The target is a nucleotidyltransferase family protein from Actinomycetes.

Target sequence: MIERTEVDVPTPPGGWGAPWPDVAEIEAAFPHDRWTLVGGLMTQVHAAAHGITAVRPTDDVDIVLHVETTRGLPGAAASVLERLGYRLVEPIDPRERTAHRFRRDRRQVDVVTASPGATADGVVDLLIADHAAPSVVGRLRGRTMVAIDGGTQALRRTVLATLRIARGAPTVLSTPSVLGALVLKAAAFRADSRDPGRHLQDAAVLLACLDDPFAAREQFAGSDRSRVLTLARHLPEDAAPWRLLGTETAGQGQAALRILAAGLA

Starting minibinder sequence: SEEAKRKAAEALEIVLAFWNEIAGKRRGGETPDDTDLLLYRAALARFQEYLRELARSNPEKARELLREFEEGTAQ

Structure prediction before any mutation:
Amino acid sequence: MIERTEVDVPTPPGGWGAPWPDVAEIEAAFPHDRWTLVGGLMTQVHAAAHGITAVRPTDDVDIVLHVETTRGLPGAAASVLERLGYRLVEPIDPRERTAHRFRRDRRQVDVVTASPGATADGVVDLLIADHAAPSVVGRLRGRTMVAIDGGTQALRRTVLATLRIARGAPTVLSTPSVLGALVLKAAAFRADSRDPGRHLQDAAVLLACLDDPFAAREQFAGSDRSRVLTLARHLPEDAAPWRLLGTETAGQGQAALRILAAGLA
Amino acid sequence: SEEAKRKAAEALEIVLAFWNEIAGKRRGGETPDDTDLLLYRAALARFQEYLRELARSNPEKARELLREFEEGTAQ
């Protein structure tokens, strides 16, 4: 029996801007028990739940599919996205065997008056956990799916978040706990050759969202210790991500990191 | 129980880590700041709570962890 914390997420000042309406649309068409929201939007959920507004903007919807609980899920997810007008982005190099990204063109908006988020294409990434058994994963329109490091542990420690994005029915989604999210950001930082600093910025926010770092440390499993040490090494007290949060919020995150990392080095 | 023992041992590791940071600063001629002291006190309070819980079911292991704490902070 998997018991999950339920969180009623307050709407942030200014509401849920792009790409959150796309998330609501997907959830309405694709049962929330089939997938878990990760990436930058995962950080925004926890930030909103803790009243933190200094969050990095992001345009991508990153989704980890629960392929071990539902057969045929990659095809079903692709069909849902295709019905919503998304198309799988084919690699420029035809020898690339993996795929993950779906895109929907939204460039008919008046570009003179539109905010950057209003004119951006809709982007959804379909991912799997790093240790999903090959026999149950399946293919994404004939291609190998992309695995996310730390995804297996992240799927074991999720919360059910309720957001009021659209008028009417609320949006319910699965996203990793704060600890699960931190581990994913540490993994993403090590893997990202283009913009690794964005993951440190998100990790600093998530550390400020960690209500009980002592309890979180009791939950360490697998590579969690190594992942936390990565964050501690790259988020010293004077690191730029802390300055974006303001003194009190940064202090909370720094204290949490010191507790998580105590004695690990 | 094994869970109570594990929790107390984890809390002890954290307490000793913060103690060693304070001791290291003092050996280096630095004064520990208010945050160092607050973190040590928070970790110590959590360790004491778990040690009391462990002592109810396994007083011999609780005494063992207390000796480790005393030895680790004797400097």

Every structure and binding effect described here is computed rather than measured.

Problem: F18, in the binder's first helix, rests against the target's R258, I259 and A262. What does the substitution F18S do?

Solution: It is predicted to diminish binding sharply, so the starting design remains the running best. The variant cannot be placed on the target with confidence. Serine is small and polar, and it probably leaves bare the nonpolar surface that the phenyl ring covers.

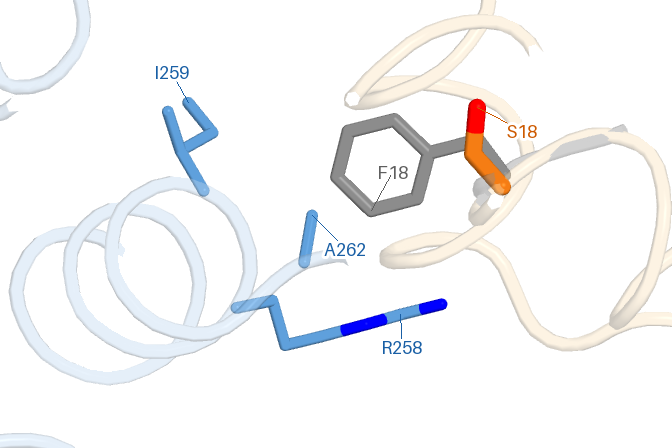
F18S, overlaid on the earlier design's pose near target residues R258, I259 and A262, with the old side chain in gray, the new one in orange and the target's residues in blue. Throughout, dashed lines are the polar contacts of just the one model drawn; the text counts only contacts that most of the models share.

Problem: In the binder's second helix, R46 forms a salt bridge with target D212 and lies against target F214. How does R46S fare?

Solution: This variant scores far below the running best, and R46 stays. No reliable bound arrangement emerges. Arginine offers both a charged tip and a long stem for packing, and serine likely replaces neither.

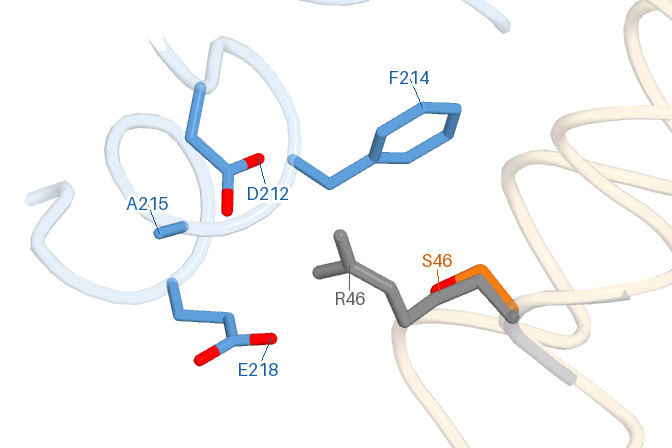
R46S, overlaid on the earlier design's pose, with target residues D212, F214, A215 and E218.

Problem: The binder's I14 sits in the first helix, nestled among target residues F214, R217 and A262. What happens with I14M, which exchanges one hydrophobic side chain for another?

Solution: The variant is predicted to bind much more weakly and is set aside. Its position on the target is uncertain, so there are no new contacts to interpret. One possibility is that the site suits the compact, branched shape of isoleucine better than a long, flexible methionine.

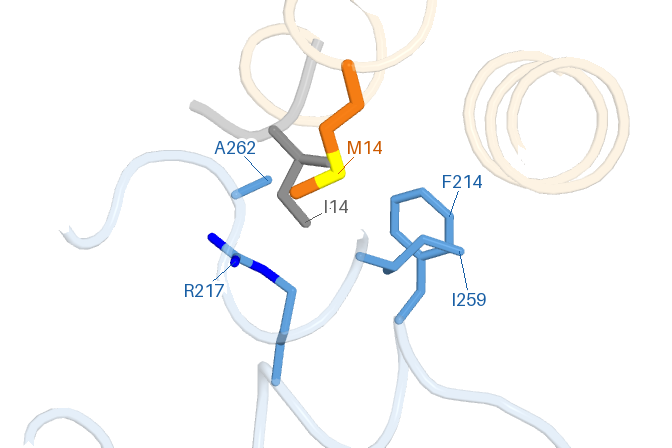
I14M among target residues F214, R217, I259 and A262.

Problem: Y50, in the binder's second helix, leans on target E218 and makes a hydrogen bond to it. What is the effect of Y50M?

Solution: Y50M is predicted to boost binding, and this variant becomes the running best. M50 only grazes E218, but the binder's R46 gains a salt bridge to that glutamate. Removing the bulky ring may let the two charges approach, in which case the benefit comes through a neighbor of the substituted residue.

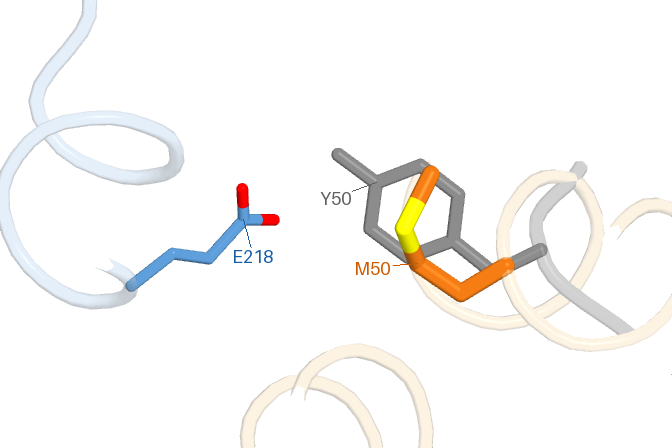
Y50M beside target residue E218.

Problem: A43, also in the binder's second helix, sets its methyl group against target F214. How does A43R compare with the running best?

Solution: It ranks far worse, so alanine is retained. The computation finds no convincing way to seat the variant. Alanine lets a helix come very close to an aromatic ring, and a long, charged arginine probably cannot fit in the same space.

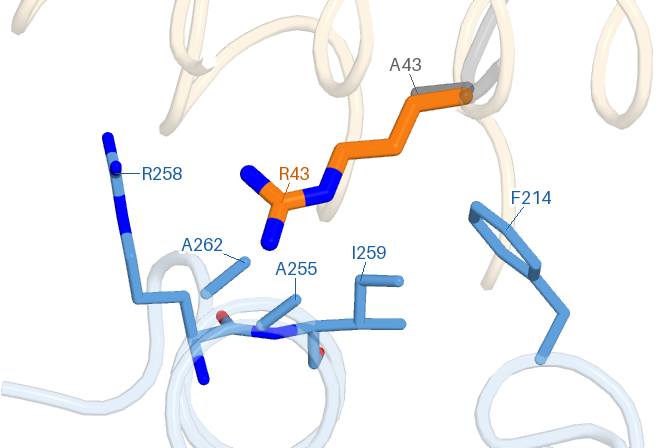
A43R, overlaid on the earlier design's pose, with target residues F214, A255, R258, I259 and A262.

Problem: The binder's D36, in the second helix, makes a salt bridge with target R258. What follows from D36Q?

Solution: Predicted binding is weaker, and the substitution is dropped. Q36 makes only glancing contact with R258. Glutamine is both neutral and longer than aspartate, so either charge or geometry could account for the loss.

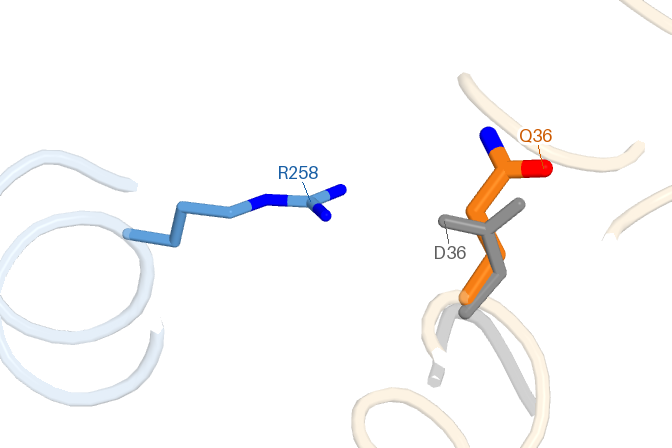
D36Q next to target residue R258.

Problem: D36E lengthens the same binder side chain while keeping the negative charge that pairs with target R258. Where does this variant rank?

Solution: It scores below the running best, which keeps D36. Despite its charge, E36 hardly meets R258, and the salt bridge is gone. Glutamate and glutamine are each one methylene longer than aspartate, which suggests that this pairing depends on the shorter side chain placing its charge accurately.

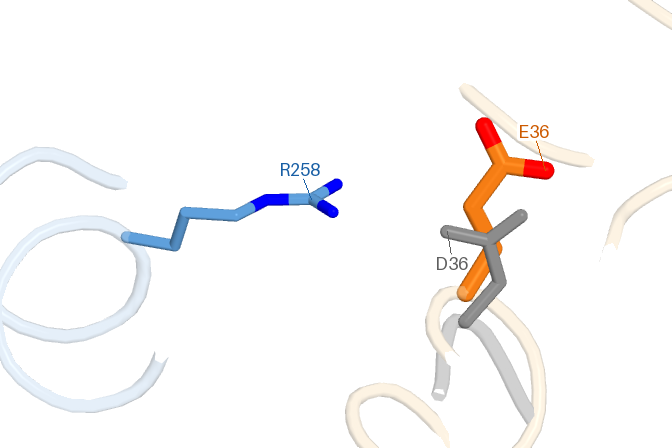
D36E next to target residue R258.

Problem: E13, in the binder's first helix, forms salt bridges with target R217 and R225. What does shortening it through E13D do?

Solution: The variant ranks about the same, and the running best keeps E13. D13 has no lasting contact with the target, so the bridges appear to add little net benefit. That is plausible for charges near solvent, where pairing with each other means giving up favorable interactions with water.

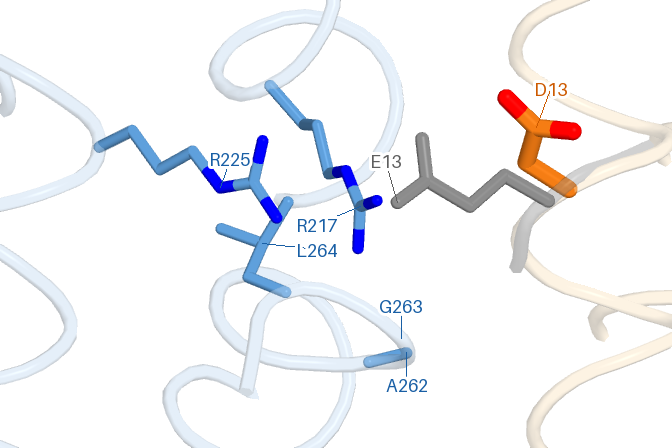
E13D with target residues R217, R225, A262, G263 and L264.

Problem: Near the start of the first helix, the binder's R6 donates a hydrogen bond to the backbone of target E218. How does R6K affect the design?

Solution: Predicted binding is essentially unchanged, and R6 stays. K6 makes the same backbone hydrogen bond. Lysine and arginine are both long, positively charged donors, so either seems able to fill this role.

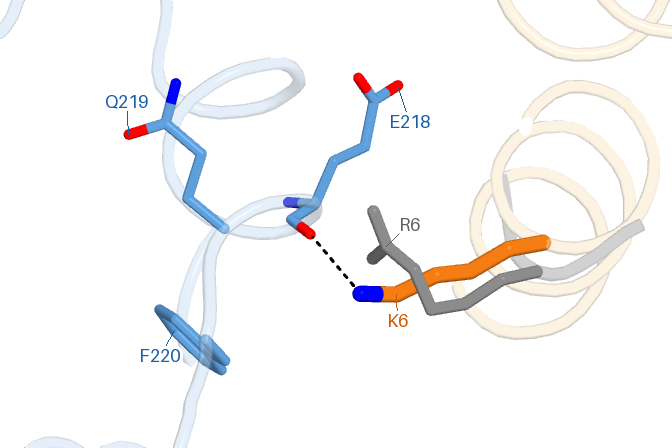
R6K near target residues E218, Q219 and F220.

Problem: The binder's A43 touches the aromatic target residue F214. What happens when A43F gives the binder a ring of its own there?

Solution: The variant scores far below the running best and is not carried forward. It has no dependable placement on the target. Aromatic rings often pack well together, but they need room. With arginine and phenylalanine both faring badly despite their different chemistry, size is the likely limit at position 43.

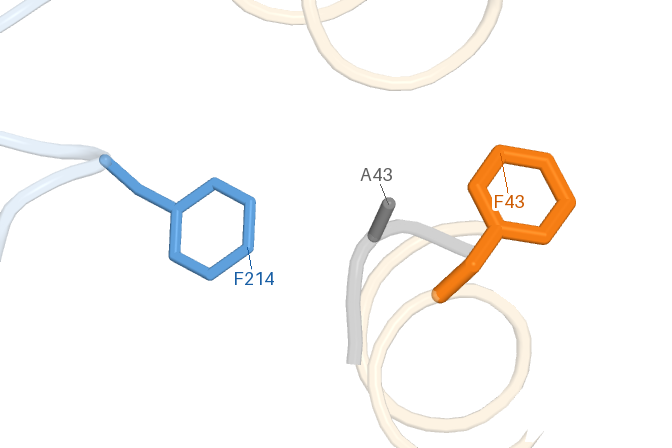
A43F, overlaid on the earlier design's pose, beside target residue F214.

Problem: I14L replaces the binder's isoleucine, which contacts target F214, R217 and A262, with its isomer. What is the result?

Solution: I14L is predicted to diminish binding greatly, so I14 remains. The bound arrangement is too uncertain to read contacts from. Leucine matches isoleucine in size but branches one carbon farther from the backbone. Taken with I14M, this suggests that the site depends on isoleucine's particular shape.

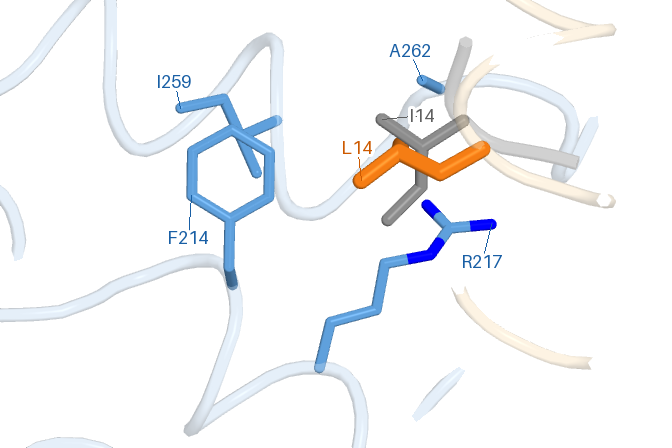
I14L among target residues F214, R217, I259 and A262.

Problem: In the running best, the binder's M50 just brushes target E218. How does M50R fare?

Solution: This variant is predicted to bind much more tightly and takes over as the running best. R50 forms a salt bridge with E218, while the binder's R46 gives up its own bridge to that residue. A likely reading is that E218 favors a positive partner. With tyrosine at position 50 it has no salt bridge, with methionine it borrows R46, and with arginine it gets a dedicated partner, leaving R46 to target D212.

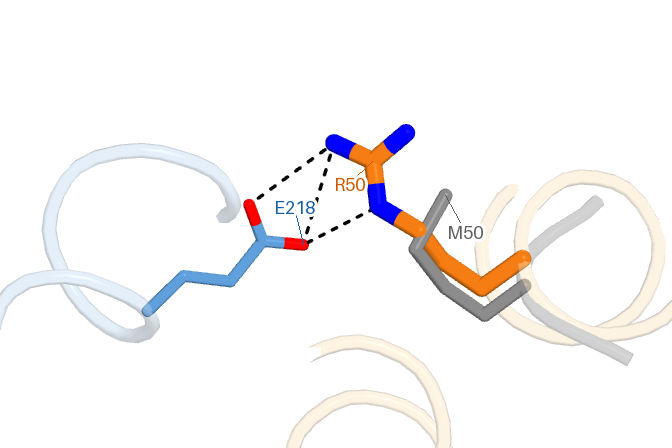
M50R beside target residue E218.

Problem: With R50 in place, the binder's R46 still pairs with target D212 and lies along target F214. What does R46M, a long but uncharged replacement, do?

Solution: It ranks far worse, and R46 is kept. M46 preserves the packing against F214 but has no salt bridge to D212. Since both serine and methionine fall well short here, the charged tip of arginine is probably a large part of what this position contributes.

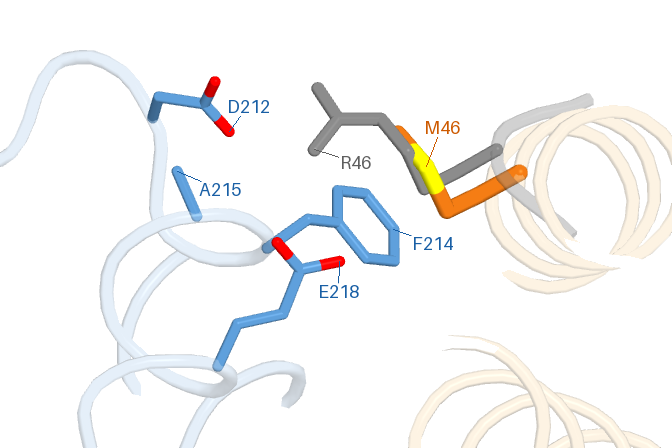
R46M with target residues D212, F214, A215 and E218.

Problem: In the model of the current running best, the binder's R6 makes only light contact with target E218. What comes of trimming it with R6A?

Solution: The variant scores about level with the running best, which stays as it is. A6 makes no persistent contact with the target. Arginine, lysine and alanine all give similar results, so position 6 appears to bear little of the load.

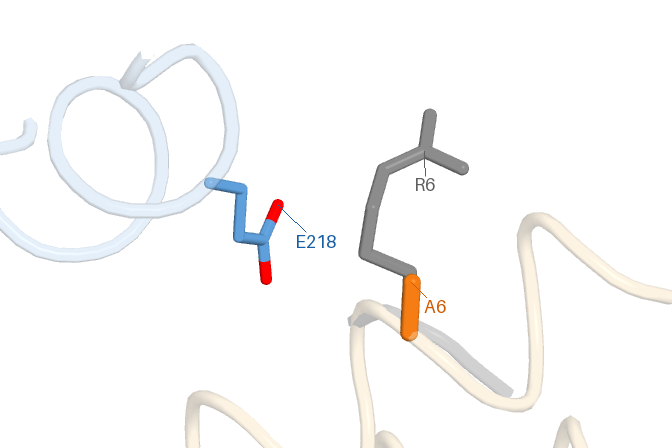
R6A near target residue E218.

Problem: E10, in the binder's first helix, lies against target R217 and E218 and forms salt bridges with target R217 and R225. What is the effect of E10I?

Solution: E10I scores above the running best and is carried forward. I10 rests against E218, and the salt bridges from this position disappear, so the contacts alone do not explain the gain. Isoleucine may help by removing a negative charge next to E218, or by being easier to shield from water than a carboxylate.

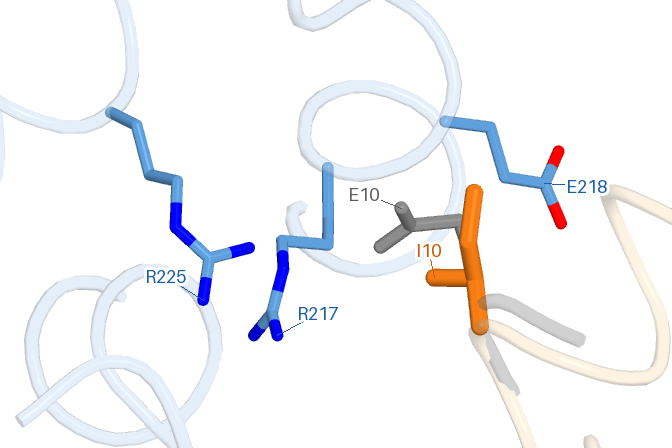
E10I with target residues R217, E218 and R225.

Problem: F69 lies in the binder's third helix and has no stable contact with the target. How does F69Y, which adds a hydroxyl to the ring, compare?

Solution: It leaves predicted binding about where it is, and F69 is retained. Y69 does not engage the target either, which is probably why this modest change makes so little difference.

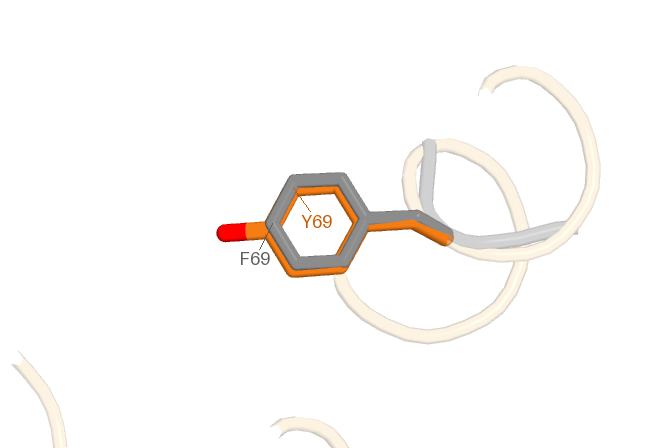
F69Y, with no target residue close enough to be drawn.

The best design overall carries E10I and Y50R, the latter reached by way of methionine. It ranks far better than the starting design, and its interface is predicted with confidence.

Final sequence: SEEAKRKAAIALEIVLAFWNEIAGKRRGGETPDDTDLLLYRAALARFQERLRELARSNPEKARELLREFEEGTAQ

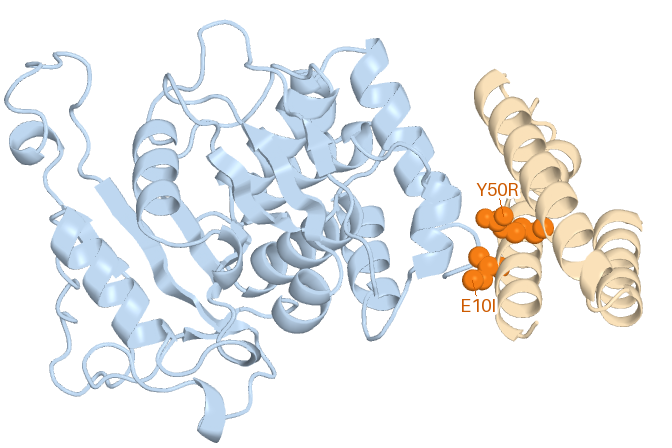
The whole final complex, with the target in pale blue, the binder in pale orange and the side chains that differ from the start as orange spheres.

Against this target, the predictions favor a closely fitted nonpolar core, built from the binder's first two helices and covering target F214, I259 and A262. On the binder, that means isoleucine at 14, a large hydrophobic side chain such as phenylalanine at 18, and a small one such as alanine at 43. The binder's A17, L39 and A42 complete this surface in the model, although no variant tests them.

Around that core, the predictions favor specific charge pairs: binder R46 with target D212, binder R50 with target E218, and the short binder D36 with target R258. At binder position 10, isoleucine is preferred to glutamate even though it gives up salt bridges. Binder positions 6, 13 and 69 tolerate the substitutions tried.

The changes to avoid in the binder are adding bulk at 43, reshaping the side chain at 14, putting a small polar residue at 18, removing the charge at 46 and lengthening the side chain at 36. Even substitutions as conservative as I14L and D36E are predicted to weaken binding, so at these positions a side chain needs to match the target in shape and reach as well as in chemistry.